The target is 2',5' RNA ligase from Actinomycetes, and the sequence shown may be one domain of it. The starting design is a minibinder of 93 residues. Two of its helices, helix 3 and helix 4, lie against the target and make all the contacts described at the outset.

Target sequence: MFLPHRSPGQDWLGVLIAIPEPWVTQLTELRLSLGDLQGSRVPAHITILPPTPFPTGERPEVIRHLREVAKHHSPFRVTLKGSDSFRPLSQVAFLSLSEGAAECANLADEVRTGPLDIEQRFPYHPHVTLAQDVDDPALDLALDLGANFEASWLVPGFRLDRVDENGMYSTMALFDFEASSI

Starting design: MEEEEEKKLKKQIKKLMLELFKNFPDDDIEFYKEYLKTDEDLSIYDFVRIMVILIRMLEKIGIDNPEYKKLIKRLLKLLRELFKLYIKRQQQQ

The target's site has two stretches. One runs from P22 to L34 and is helical where the binder touches it. The other runs from P137 to N148, also helical, and continues into a loop at F149 and E150. Greasy residues such as L30, L34, A138, L141 and L145 sit among polar or charged ones such as Q26, E29, S33 and D144.

On binder helix 3, Y45 hydrogen-bonds through its side chain to the backbone of target Q26 and lies over Q26, E29, L30 and S33. V48, V52, M51 and I55 offer greasy side chains to the target, and R56 forms a salt bridge with target D135. On binder helix 4, R80 pairs with target D144, F83 meets L145 and F149, I87 covers Q26 and F149, and Q91 hydrogen-bonds to the backbone of E150.

Nothing here has been made or tested in a laboratory: the structures are computed models, and every effect on binding is a prediction. Each mutant is compared with the parent sequence, meaning the best design so far, and a mutant that ranks better becomes the new parent.

## Trial 1: I87L and Q90T

What happens near the end of binder helix 4 when I87 becomes leucine and Q90, one turn further along, becomes the shorter threonine?

Result: this mutant ranks better than the parent sequence and replaces it. L87 keeps the contacts I87 had, with target Q26 and F149. Q90 only grazes P22 and Q26, whereas T90 hydrogen-bonds to Q26, and neighboring Q91 now rests against P22. The new polar contact with Q26 may contribute to the gain, but the two mutations arrive together and cannot be credited separately.

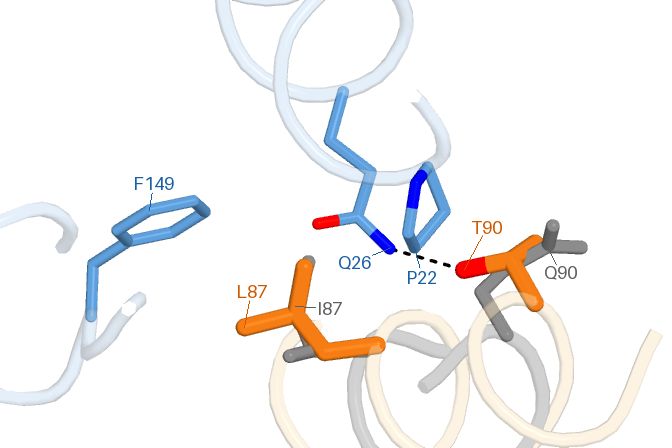
Close-up of I87L and Q90T, with the old side chains gray, the new ones orange, and target residues P22, Q26 and F149 blue. Throughout, dashed lines are the polar contacts of just the one model drawn; a bond that most other predictions lack is treated as absent in the text.

## Trial 2: Y45F and R56T

Both mutations are on binder helix 3. Y45F removes a hydroxyl but keeps the aromatic ring; R56T swaps a long, positive side chain for a small, neutral one. How does the pair compare with the parent?

Result: the mutant comes out ahead in the prediction and becomes the new parent sequence. This is instructive, because it gives up two polar contacts: the hydrogen bond from Y45 to the backbone of Q26, and the salt bridge from R56 to D135. F45 still covers target E29, L30 and S33, while T56 merely brushes P137. Elsewhere, Y86 gains contact with Q26, V48 loses L30 and F83 loses F149. The ring at 45 may matter more than its hydroxyl, but the contacts alone do not explain why the mutant improves.

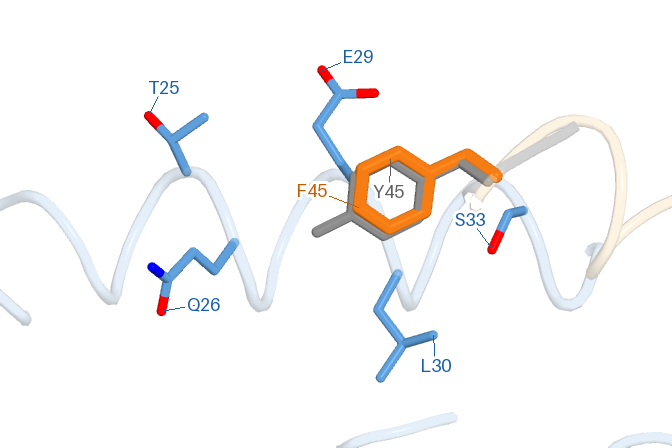
Close-up of Y45F, with target residues T25, Q26, E29, L30 and S33.

## Trial 3: F45P and L76R

F45P puts proline in the middle of the interface on helix 3. L76R puts a positive charge on helix 4, near the target's acidic D140 and D144. What does the combination do?

Result: it ranks far worse, so the parent stays. R76 does find partners, lying against D140 and forming a salt bridge with D144. At position 45, however, the contacts with E29, L30 and S33 give way to a single hydrogen bond from the binder's backbone to S33. V48, M51 and I55 also lose greasy contacts with L34, L141 and P137. Proline fits poorly inside a helix and lacks an aromatic ring, which probably hurts, though L76R cannot be cleared of blame.

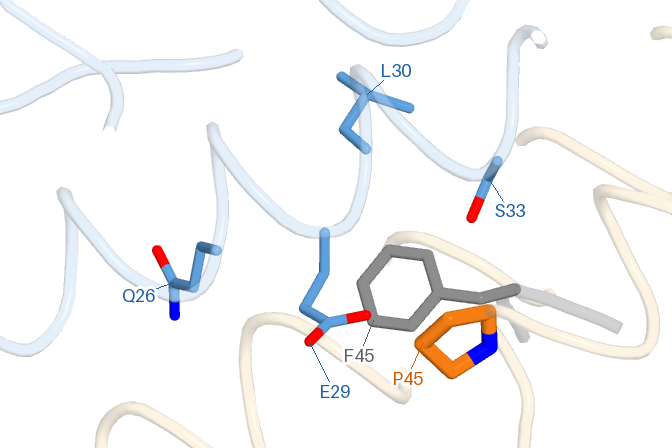
Close-up of F45P, with target residues Q26, E29, L30 and S33.

## Trial 4: L76V and R80K

These positions are one turn apart on helix 4, close to target D144. L76V trims a greasy side chain, and R80K exchanges one positive residue for another. Does the prediction notice?

Result: hardly at all; the mutant ranks about level with the parent, which is kept. V76 settles against D144, where L76 only skimmed L141 and D144. K80 stays in contact with D144, but the salt bridge made by R80 is no longer seen. Both mutations preserve the general character of the side chain, greasy for greasy and positive for positive, which may be why so little changes.

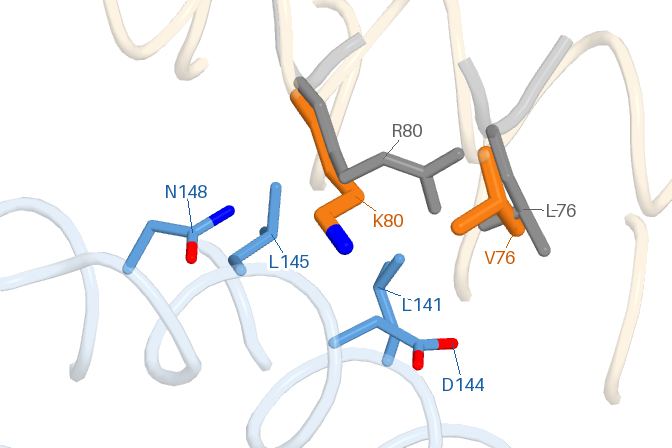
Close-up of R80K and L76V, with target residues L141, D144, L145 and N148.

## Trial 5: E59I and Y86E

E59I places a greasy residue near target P137, at the far end of the helix 3 contacts. Y86E replaces an aromatic residue on helix 4 with a negatively charged one. What is the net effect?

Result: the mutant ranks far worse, and the parent remains. I59 does gain contact with P137. E86, by contrast, has no lasting contact with the target, where Y86 lay against Q26, and the hydrogen bond from T90 to Q26 also disappears. Losing the aromatic side chain at 86 is a likely part of the problem, but E59I was changed at the same time.

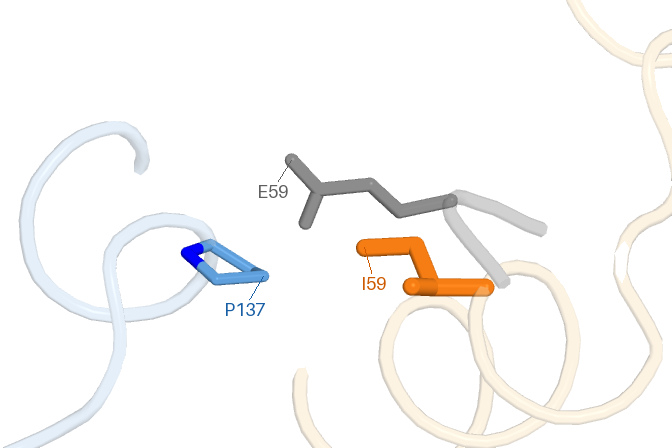
Close-up of E59I, with target residue P137.

## Trial 6: I72A and R80K

I72 is on helix 4 and does not touch the target. Here it shrinks to alanine while R80 again becomes lysine. Does either matter?

Result: the mutant and the parent rank about equally, so the parent is kept. Position 72 has no target contact before or after. K80 loses the salt bridge with D144 and only skims D144 and L145, while V48 gains contact with L145. The lysine still carries a positive charge near an acidic residue, which may be enough here.

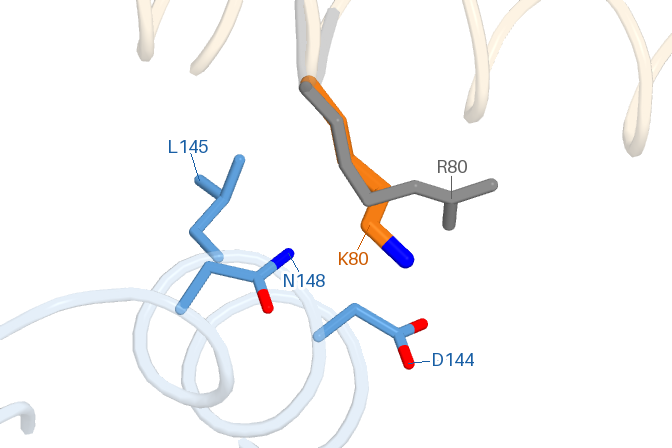
Close-up of R80K, with target residues D144, L145 and N148.

## Trial 7: M51A and R80K

M51 on helix 3 reaches target L141. What if it is cut back to alanine, with R80K alongside?

Result: there is no real difference in rank, and the parent stays. A51 is too short to do more than graze L141. K80 rests against D144 and L145 without the salt bridge. The methionine's contact therefore looks dispensable in the prediction, at least in this pairing.

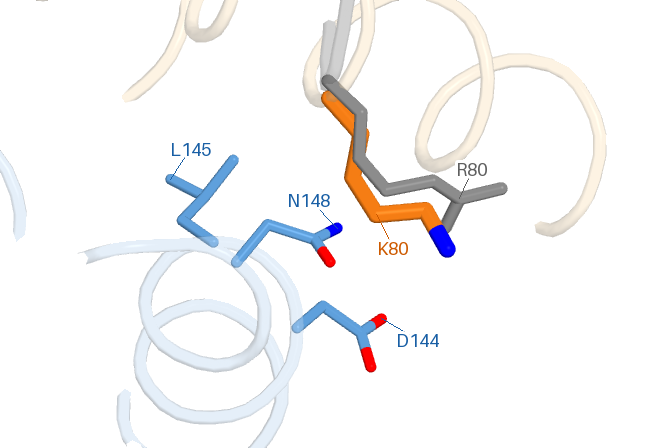
Close-up of R80K, with target residues D144, L145 and N148.

## Trial 8: R49K and L76V

R49K keeps a positive charge on helix 3, beside target L32 and S33. L76V returns on helix 4. How does this pair do?

Result: it ranks on a par with the parent, which is kept. K49 lies against S33, which R49 only brushed, and V76 rests against D144. In exchange, R80 loses its packing contact with D144. Small gains and losses like these may simply offset one another.

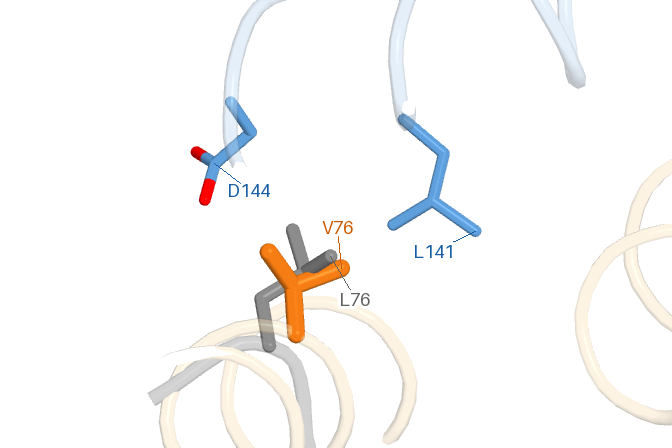
Close-up of L76V, with target residues L141 and D144.

## Trial 9: L76N and Y86H

Both mutations are on helix 4. L76N makes a greasy position polar, and Y86H replaces tyrosine with a smaller ring that is more polar. Where does the mutant land?

Result: it ranks worse, so the parent stays. N76 touches L141 and D144 as lightly as L76 did. H86 only grazes Q26, where Y86 made firmer contact. New contacts from V48 to L145, E59 to P137 and F83 to L30 do not make up for the loss. The weakened contact at 86 is a plausible cause, but L76N may share in it.

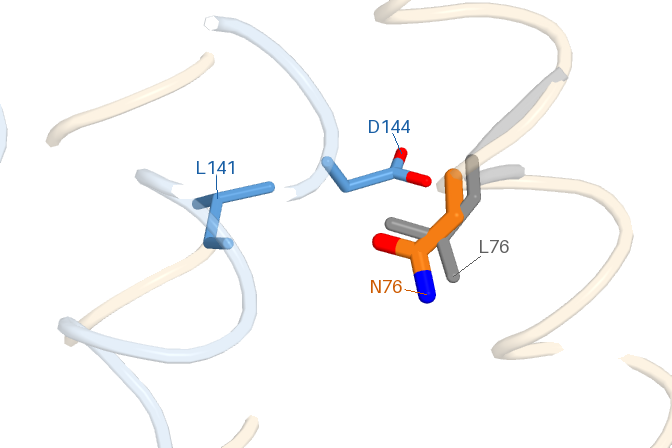
Close-up of L76N, with target residues L141 and D144.

## Trial 10: F31E and Y35A

F31 and Y35 are on helix 2, away from the target. One becomes charged and the other becomes small. Does the prediction respond?

Result: it barely moves; the mutant ranks about the same and the parent is kept. Neither position touches the target before or after, which fits the flat outcome. That says nothing certain about whether the binder would fold as well.

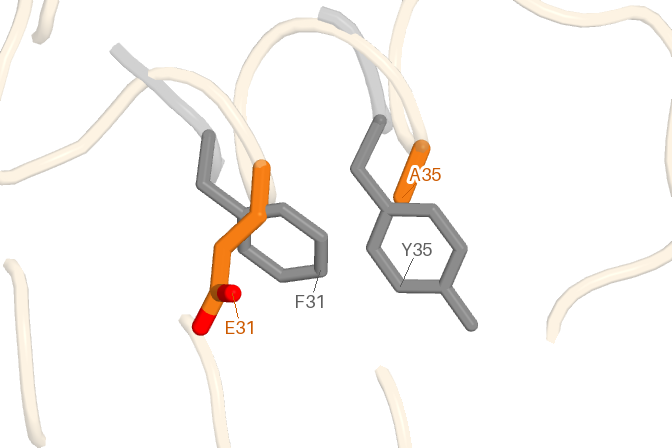
Close-up of F31E and Y35A, with no target residue close enough to be drawn.

## Trial 11: Y35A and R80K

Y35A comes back on helix 2, now joined by R80K at the interface. Is the result different?

Result: no, the mutant again ranks level with the parent, which stays. Position 35 remains out of the target's reach. K80 skims D144 and L145 without a salt bridge, while V48 picks up L145 and L76 picks up D144. As before, keeping a positive charge at 80 may be sufficient.

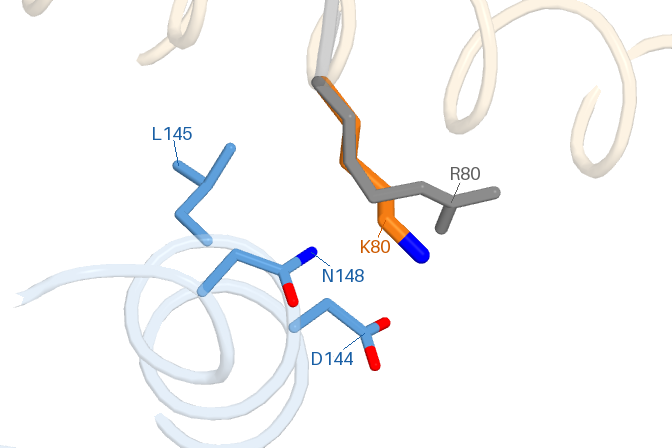
Close-up of R80K, with target residues D144, L145 and N148.

## Trial 12: V52F and T56S

V52 on helix 3 sits against target L34 and A138. V52F makes it much bulkier, while T56S slightly trims a neighbor one turn away. Does more greasy surface help?

Result: the mutant falls far behind in the prediction, and the parent remains. F52 keeps A138 but loses L34. S56 has no lasting contact, where T56 had only a slight one with P137. The large ring probably fits poorly where valine fits, although T56S is not ruled out as a contributor.

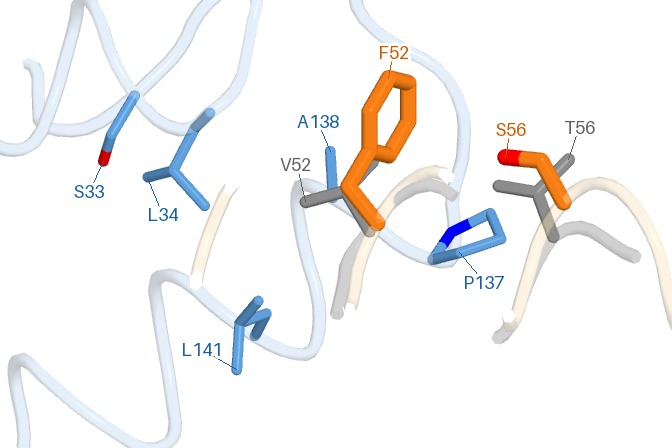
Close-up of V52F and T56S, with target residues S33, L34, P137, A138 and L141.

## Trial 13: I50M and Q91A

I50 is on helix 3, facing away from the target. Q91, near the end of helix 4, lies against target P22 and is cut to alanine. What follows?

Result: the two designs rank about the same, and the parent is kept. Position 50 makes no target contact either way. A91 only grazes P22 and Q26, while the binder's backbone at L87 gains a hydrogen bond to Q26. The glutamine side chain at 91 seems to add little.

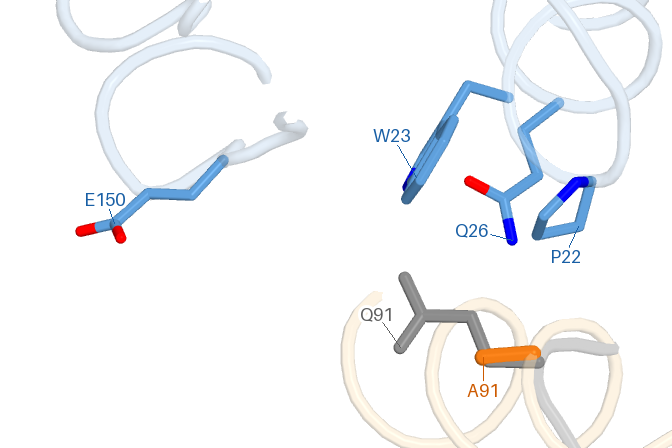
Close-up of Q91A, with target residues P22, W23, Q26 and E150.

## Trial 14: F45S and V52M

Two helix 3 positions change at once. F45S swaps an aromatic ring for a small polar side chain, and V52M lengthens a greasy one. What is the outcome?

Result: the mutant ranks far worse, and the parent stays. S45 only grazes E29 and S33 and no longer reaches L30. M52 keeps L34 and A138 and even adds L141, so extra contact there does not save the design. Serine's small size is the likelier weakness, but the pair does not prove it.

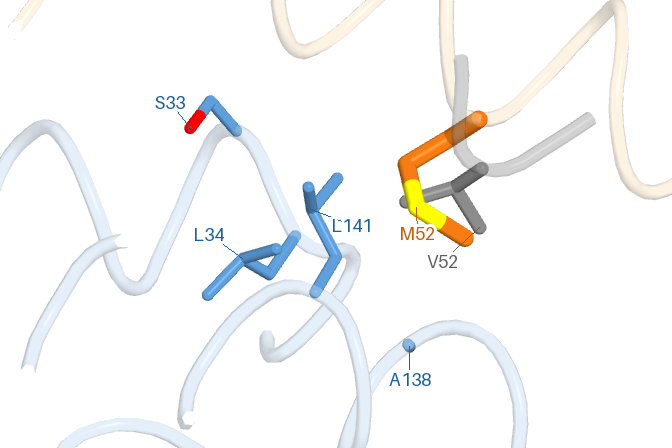
Close-up of V52M, with target residues S33, L34, A138 and L141.

## Trial 15: F45L and F83Y

F45L keeps position 45 greasy but removes the ring. F83Y keeps the ring on helix 4 but adds a hydroxyl. Which way does the balance tip?

Result: the mutant ranks lower than the parent, which is retained. L45 keeps E29 and S33 but loses L30. Y83 holds L145 and adds L30, V48 gains L141, and Y86 gains a hydrogen bond to E29. More contacts do not mean a better rank here. The missing ring at 45 may be the cause, though F83Y could also contribute.

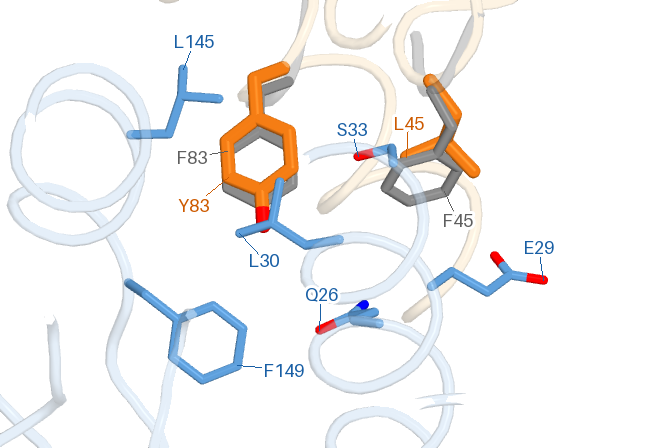
Close-up of F45L and F83Y, with target residues Q26, E29, L30, S33, L145 and F149.

## Trial 16: T56R and F83S

T56R restores the arginine of the starting design on helix 3. F83S replaces a large aromatic residue on helix 4 with a small polar one. Does the returning charge compensate?

Result: it does not; the mutant ranks far below the parent, which stays. R56 regains its salt bridge with D135, but S83 only brushes L145, where F83 sat firmly. Losing that greasy bulk beside a leucine is the probable reason, with T56R's share unknown.

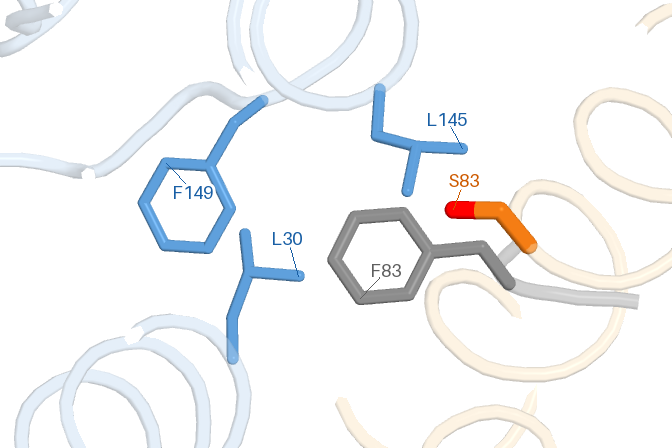
Close-up of F83S, with target residues L30, L145 and F149.

## Trial 17: I55V and K84N

I55V trims a greasy side chain beside target P137. K84N shortens a helix 4 residue that lies against target N148 and removes its charge. Is either missed?

Result: apparently not, since the mutant ranks about even with the parent, which is kept. V55 still covers P137, and E59 joins it there. N84 loses contact with the target, while V48 gains L145. Valine is greasy enough to keep the P137 contact, and the lysine at 84 looks optional.

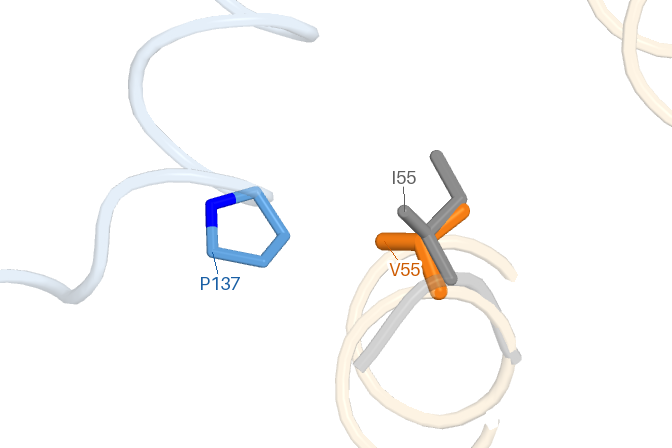
Close-up of I55V, with target residue P137.

## Trial 18: R80K and L87V

R80K appears once more, now with L87V, which makes a greasy helix 4 residue slightly smaller. What changes?

Result: almost nothing in rank, so the parent stands. V87 keeps both target contacts, Q26 and F149. K80 skims D144 and L145 without the salt bridge, while V48 gains L145 and F83 gains F149. The similar greasy character of leucine and valine may explain the tolerance at 87.

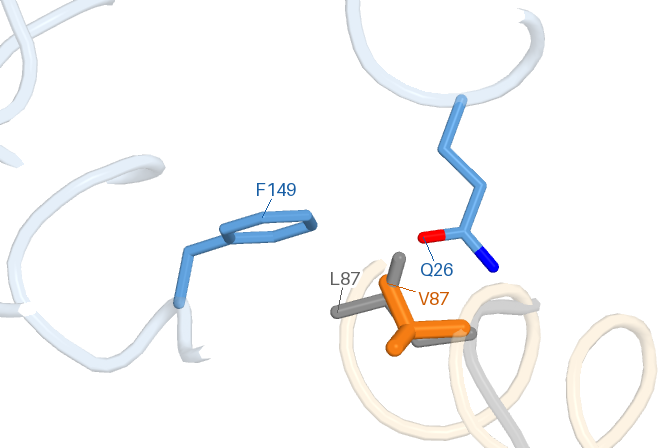
Close-up of L87V, with target residues Q26 and F149.

## What this target wants from a binder

The best design overall is the parent sequence established in trial 2. It carries I87L, Q90T, Y45F and R56T, and ranks better than the starting design.

Final design: MEEEEEKKLKKQIKKLMLELFKNFPDDDIEFYKEYLKTDEDLSIFDFVRIMVILITMLEKIGIDNPEYKKLIKRLLKLLRELFKLYLKRTQQQ

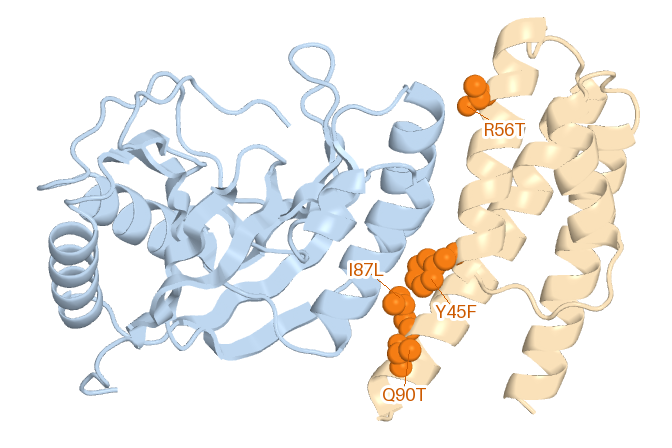
The whole final complex, with the target pale blue, the binder pale orange, and the side chains that differ from the start shown as orange spheres.

The predictions favor a greasy, well-fitted core with aromatic residues at key points. Position 45 appears to want phenylalanine over target E29, L30 and S33: proline, serine and leucine all appear in mutants that rank lower. Position 83 likewise seems to need an aromatic residue against L145, and serine there accompanies a large drop. Tyrosine at 86, against Q26, looks better than glutamate or histidine. Position 52 suits valine, since both larger replacements occur in much weaker mutants. Each of these drops comes from a paired mutation, so the lessons are likely rather than proven.

Other positions are forgiving. Position 87 accepts leucine or valine, 55 accepts isoleucine or valine, and 76 accepts leucine or valine. Lysine does as well as arginine at 80, even without the salt bridge to D144. Alanine at 51 or 91 and asparagine at 84 cost nothing noticeable in the pairs tried.

What to avoid, then, is giving up aromatic surface at 45, 83 or 86, overfilling position 52, or counting on a new salt bridge to repair a damaged core: those to D135 and D144 both appear in mutants that rank far worse.